Mutating a minibinder against an SbtR-like regulator domain

The target is the transcriptional regulator SbtR-like C-terminal domain-containing protein from Nonomuraea maritima.

Target sequence: MTPAAASSAAACAPRPTREDLVEEVHREEVEQLCRAAADIGDLPPWEALAAWLRRFVDYIGAKLAYSDALNRTTDSFQAHRKAMRDAGGPLLERAQRAGVANPEPSIDDLLRMFAGISTVEYVDDAQRERVLRLALAGLRASPVDR

Starting binder: DDDDDEDLFRPYRGELEWALERLREAERALDEAERDPDASAATKARARRVVRFFRKLVLAFMRILRRIRRRLR

Co-folded model of the target and the binder:
Amino acid sequence: MTPAAASSAAACAPRPTREDLVEEVHREEVEQLCRAAADIGDLPPWEALAAWLRRFVDYIGAKLAYSDALNRTTDSFQAHRKAMRDAGGPLLERAQRAGVANPEPSIDDLLRMFAGISTVEYVDDAQRERVLRLALAGLRASPVDR
Amino acid sequence: DDDDDEDLFRPYRGELEWALERLREAERALDEAERDPDASAATKARARRVVRFFRKLVLAFMRILRRIRRRLR
Repeated sequence: MTPAAASSAAACAPRPTREDLVEEVHREEVEQLCRAAADIGDLPPWEALAAWLRRFVDYIGAKLAYSDALNRTTDSFQAHRKAMRDAGGPLLERAQRAGVANPEPSIDDLLRMFAGISTVEYVDDAQRERVLRLALAGLRASPVDR
Repeated sequence: DDDDDEDLFRPYRGELEWALERLREAERALDEAERDPDASAATKARARRVVRFFRKLVLAFMRILRRIRRRLR
């Protein structure tokens, strides 16, 4: 994502509001997350899924941080849910087909679970990492069993 | 009469000043977090993300003002 993309869309509107530009910058963050699949795409199936989920957690954390600074509710995840499913869904499906991810969850299940991990307050960064590793371990599967 | 363009320029200058103040607040919070030995890596990362967001917002307002200024020439 580039500053030009955010500026062009909002700046072309006849009279963009503060709210329009805030949403445009939000959209840039979403687009970066969605495009991350290309940067991750050469990784093996499990590593690609795990890397993307870590980026998703970071995206939610960023959205919460700047939404707090704007004194706004954080409803933009719902507005971009289809884009998140479209980006993460194929990574999950690929990992499930390869037998390296649990076949039960849908992409919606994972987005809800990992968004929750991002919103919880932690004692320190080590605790957050342990919780995230535990969640990823619970998602991971052996190809022999699937 | 150029009232429509002048009407847009002044309010957007105000929006840029608002965004710059938000950016300054975010930069102060980042400085505080980076100097705090008890601040977690997650706290510092959050502060950096807020700074990045407001920088993008400031840039967006600057582009609008430059576009309006070109029309006023």

All structures and outcomes here are computed, and none has been measured.

Q: Does R46Q, in the binder's second helix, damage the interface?

A: No, predicted binding likely holds. Glutamine rests against the target's A65 as arginine did, so the charge seems dispensable. The starting design remains the current lead.

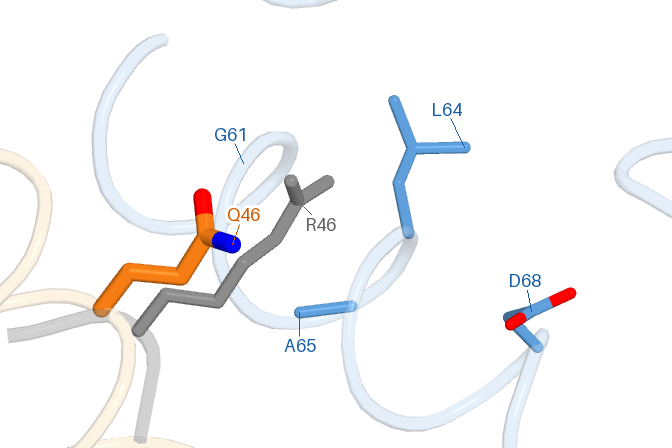
R46Q near target G61, L64, A65 and D68, with the old side chain gray, the new one orange and target residues blue. These views use one predicted model apiece and draw its polar contacts as dashes; the discussion ignores those that don't recur across predictions.

Q: We need a binder at least as good as the current lead. Does L8F, in the first helix, clear that bar?

A: No, it is predicted to fall short. Both side chains touch the target's R15, and binder S40 gains contact with target D125. These contacts do not explain the loss, and leucine stays.

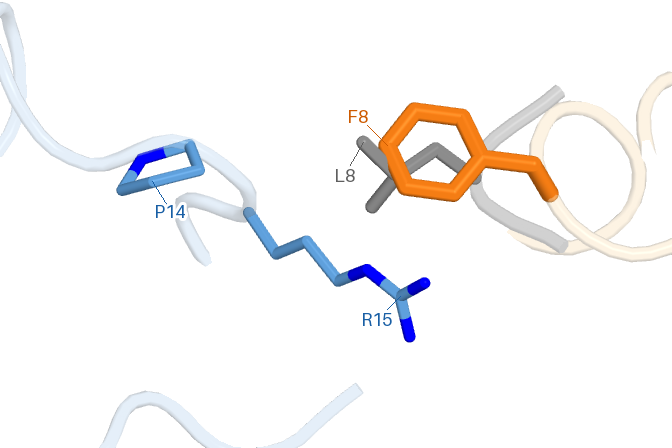
L8F beside target P14 and R15.

Q: What happens to affinity with Y12W, A41Q and F61H together?

A: Predicted affinity holds steady. Tryptophan touches the target's P16, T17 and L21 but lacks tyrosine's hydrogen bond to the P16 backbone. Position 41 loses target D125, while histidine keeps phenylalanine's contact with target L21. Gains and losses may cancel, and none of these mutations is kept.

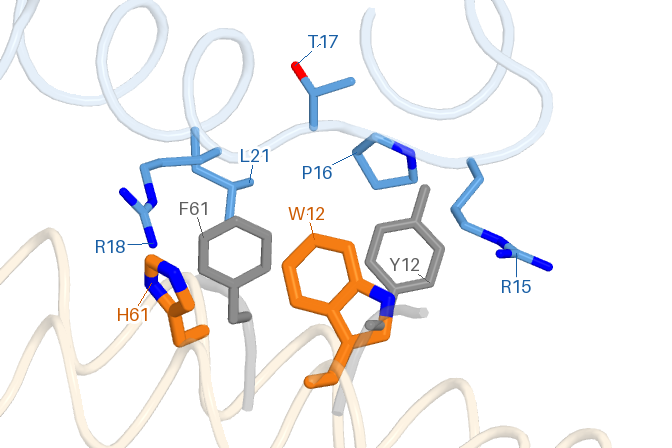
Y12W and F61H near target R15, P16, T17, R18 and L21.

Q: With F54W, in the second helix, does the binder fare better or worse than the current lead?

A: Better, by prediction. Phenylalanine lay against the target's A69 and L70, whereas tryptophan meets Y66 and A69. Binder W18 also shifts from L70 to A69, and binder R46 gains a salt bridge to target D58. The larger ring plausibly fits this hydrophobic patch more snugly. This variant becomes the current lead.

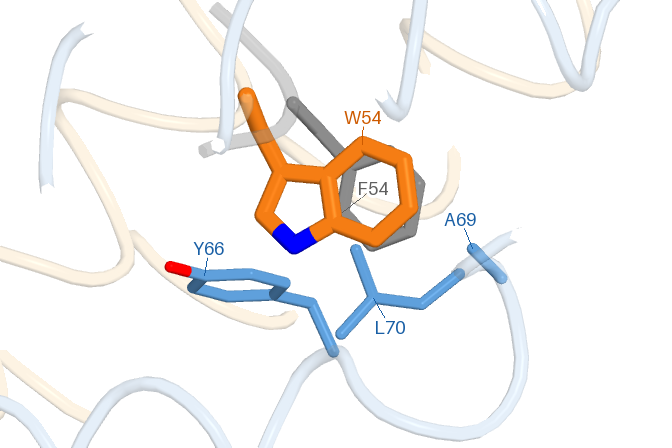
F54W with target Y66, A69 and L70.

Q: A quick check on F53R, L57Y and A60G: gain, loss or wash?

A: A large predicted loss, with no reliable placement of the binder. In the current lead, these second-helix residues cover the target's L21, V22, V25, H26 and Y66. Burying a charge, crowding the surface or loosening the helix with glycine could each hurt, but we cannot separate them. The variant is dropped.

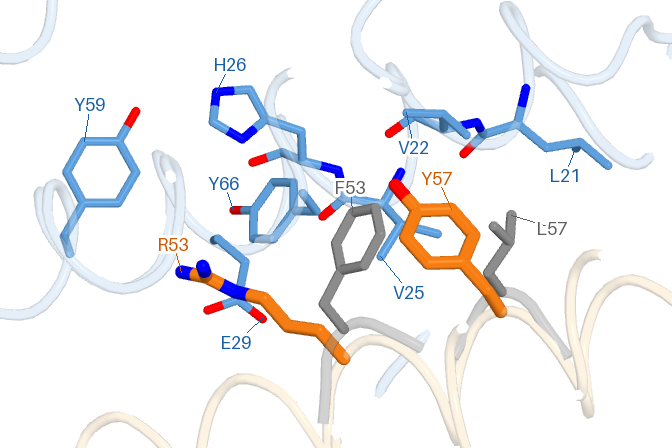
L57Y and F53R, overlaid on the earlier design's pose, near target L21, V22, V25, H26 and Y66.

Q: Do A42S, R46Q and R71E leave affinity unchanged?

A: No, predicted affinity increases. Alanine 42 only grazed the target, while serine hydrogen-bonds to its D58 and R128. Glutamine 46 gives up salt bridges to target D58 and D125 but removes a positive charge near R128. Position 71, previously unengaged, now pairs with target R15. R46Q alone was neutral in the starting design, but credit here cannot be assigned. All three enter the current lead.

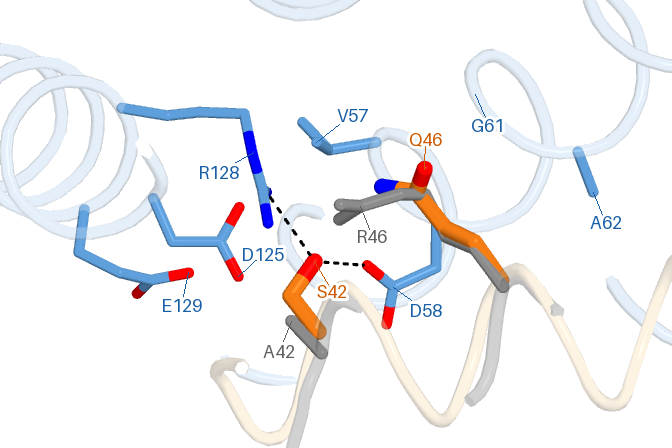
R46Q and A42S among target D58, G61, D125, R128 and E129.

Q: Does V50T, midway along the second helix, harm the interface?

A: Yes, predicted binding suffers badly, and no convincing complex emerges. Valine sits against the target's A62 and A65. Threonine is about the same size but replaces a methyl with a hydroxyl, which probably finds no partner on this nonpolar surface. Valine stays.

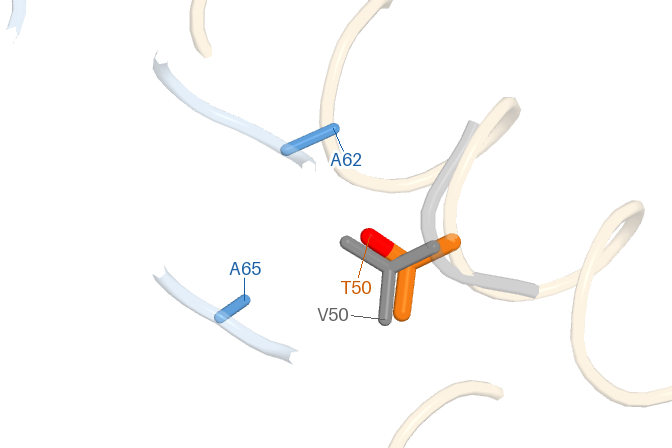
V50T, overlaid on the earlier design's pose, beside target A62 and A65.

Q: Does a variant with E15D, A60K and R67E measure up to the current lead?

A: Yes, and it is predicted to surpass it. Aspartate preserves the salt bridge to target R18. Where alanine touched only the target's L21, lysine stretches across L21 and V25 and pairs with E24 and E28. Position 67 loses its hydrogen bonds to the target backbone at A13 and P14. Lysine is a tempting explanation, though it is not tested alone. All three are carried forward.

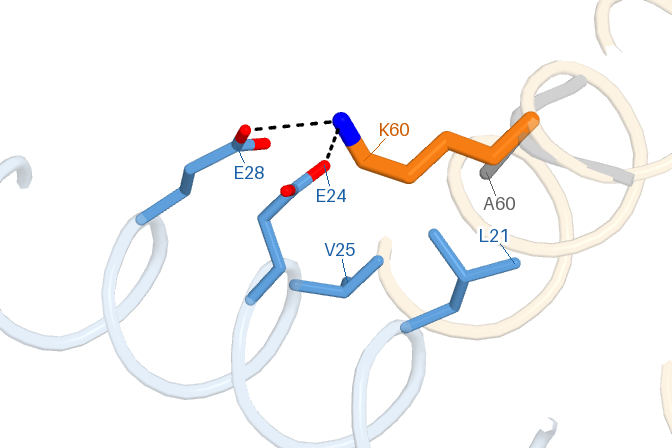
A60K with target L21, E24, V25 and E28.

Q: How does affinity respond to D38K, K56R and F61Y?

A: It is expected to hold steady. Loop position 38 only skims the target's D125 with either charge. Arginine 56 keeps target V25 and E28 but loses E29, which binder R49 picks up. Tyrosine retains target L21 and releases R18. The current lead is unchanged.

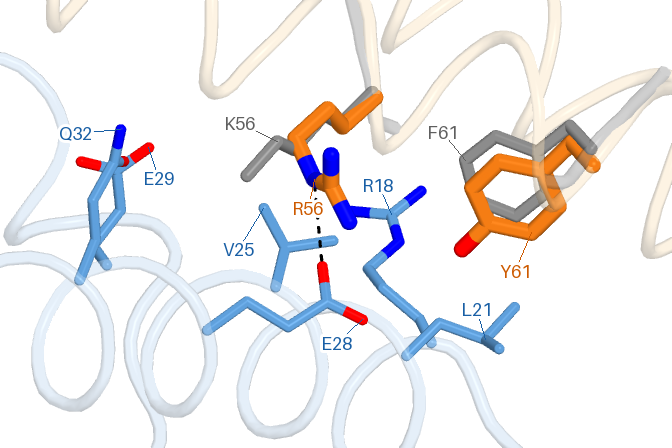
K56R and F61Y near target R18, L21, V25, E28 and E29.

Q: Is binding better or worse with F61Y alone?

A: Neither, as modelled binding looks about equal. The ring again loses the target's R18 and keeps L21, suggesting that this second-helix position has room for a hydroxyl but no use for it. Phenylalanine stays.

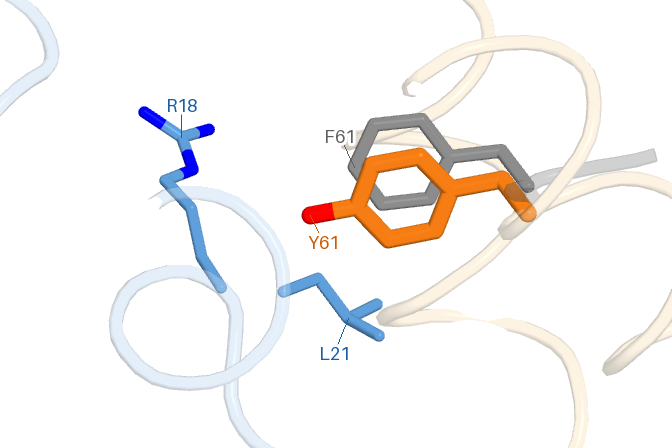
F61Y beside target R18 and L21.

Q: What about R13L, E32A and R49M: gain, loss or wash?

A: A predicted wash. First-helix positions 13 and 32 have no lasting target contact before or after. Methionine lies along the target's D58, Y59 and A62 just as arginine did, so a long side chain may matter more here than charge. The variant is not adopted.

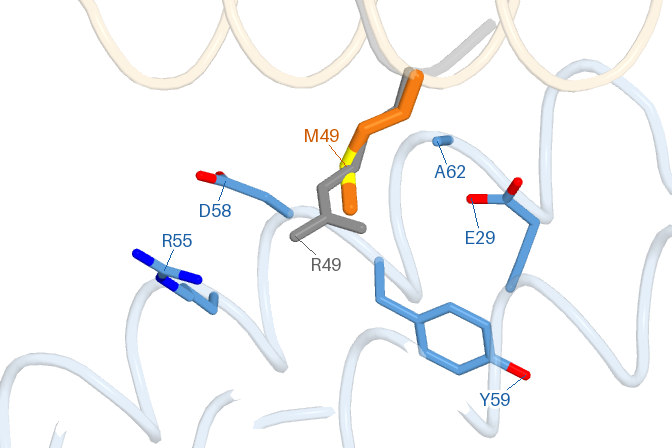
R49M near target D58, Y59 and A62.

Q: Does W18Y, in the first helix, leave affinity intact?

A: No, predicted affinity drops. Tryptophan spans the target's R18, V22 and A69, while tyrosine only brushes R18. The smaller ring apparently cannot bridge those two target helices, so tryptophan stays.

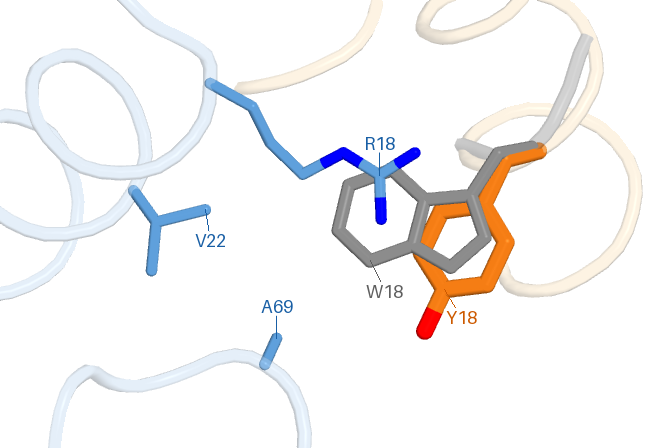
W18Y with target R18, V22 and A69.

Q: Does L8E damage the interface?

A: No, binding is predicted to hold. In the current lead, leucine 8 has no stable target contact. Glutamate forms a salt bridge with target R15, but an exposed ion pair competes with water and may add little. The mutation is not kept.

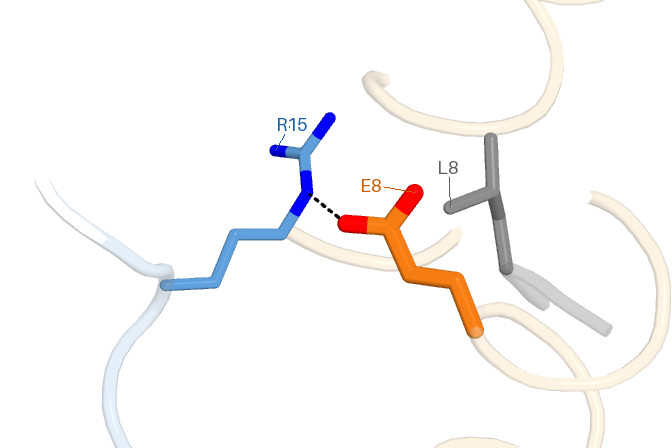
L8E beside target R15.

Q: Is a variant with V50F, R52W and I68Y at least as good as the current lead?

A: No, it is predicted to fall far short. Position 50 moves from the target's A62 and A65 to A65 and Y66. Tryptophan 52 lies across target V25, E28, E29 and Q32, sacrificing arginine's salt bridge to E29 and hydrogen bond to Q32. Position 68 loses target R15. Binder W18, S40 and R49 also lose contacts, so the added bulk may disturb the fit, though no single mutation can be blamed. The variant is discarded.

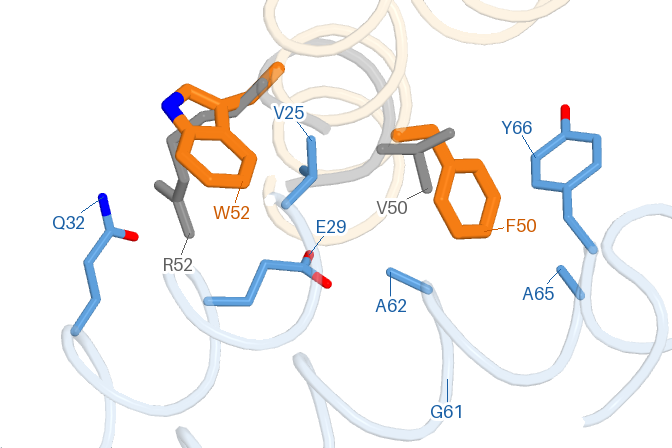
R52W and V50F near target V25, E29, Q32, A62, A65 and Y66.

Q: What do D15L, A45V and E71Q do to affinity?

A: Predicted affinity falls sharply. Leucine touches the target's R18 and L21 but cannot form aspartate's salt bridge to R18, and glutamine 71 lets go of target R15. Valine 45 touches target D58 as alanine did. Binder Y12 also loses its hydrogen bond to target P16. Removing the acidic partners of these arginines is a plausible cause. The current lead stands.

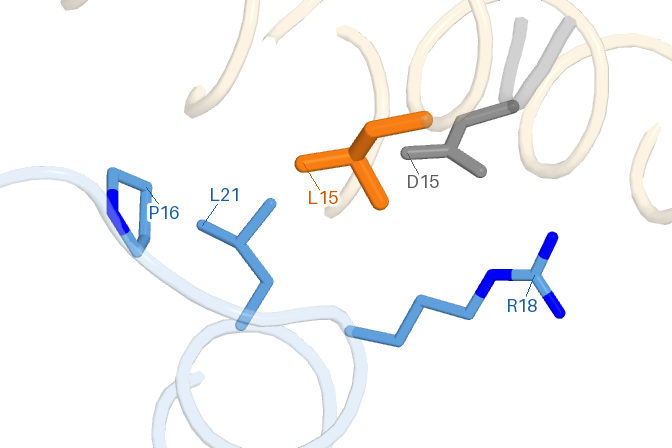
D15L near target P16, R18 and L21.

Q: How does a variant with D15T, L57E and E71Q compare with the current lead?

A: It is predicted to bind far worse, with no trustworthy bound arrangement. The acids that paired with target R18 and R15 are gone, and a charge replaces the leucine covering target L21, V22 and V25. Either could be costly, and the variant is dropped.

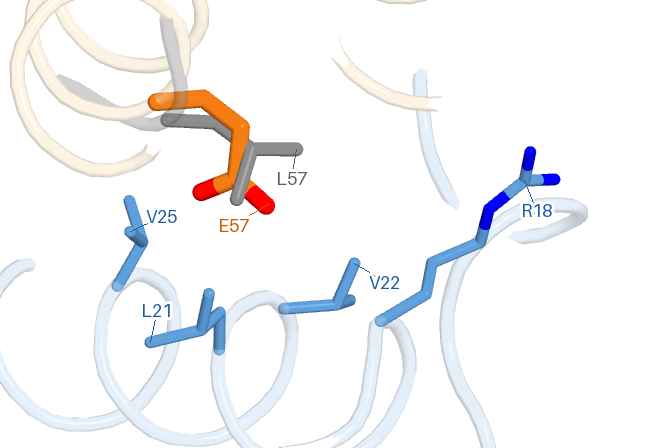
L57E, overlaid on the earlier design's pose, near target R18, L21, V22 and V25.

The best design overall carries E15D, A42S, R46Q, F54W, A60K, R67E and R71E. It is predicted to bind far better than the starting binder, with a confidently modelled interface.

Final binder: DDDDDEDLFRPYRGDLEWALERLREAERALDEAERDPDASASTKAQARRVVRFWRKLVLKFMRILREIRRELR

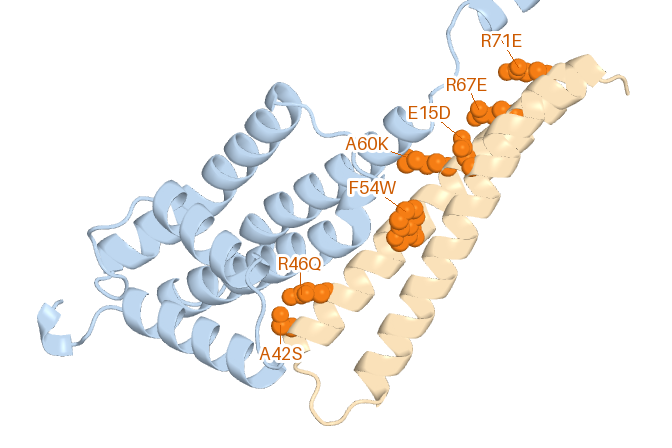
The final complex, with the target pale blue, the binder pale orange and side chains that differ from the start as orange spheres.

So what does this target want? The predictions favor a hydrophobic center, with binder tryptophans at 18 and 54 against target V22, Y66 and A69, and a compact nonpolar valine at 50 against A62 and A65. Binder F53 and L57 cover the patch around target V25, though they are only mutated in combinations.

Around that center, the predictions favor complementary charges: acids at binder 15 and 71 for target R18 and R15, and bases at 52, 56 and 60 for target E24, E28 and E29. Binder S42 and Q46 offer neutral polar groups near target D58 and R128. Support for these choices comes mostly from combined mutations. Binder 49 tolerates methionine, and 61 accepts other aromatic rings.

The predictions argue against a smaller ring at binder 18, a hydroxyl at 50 and phenylalanine at 8. Less specifically, they warn against charging or crowding the hydrophobic center and against removing both acids that face the target's arginines.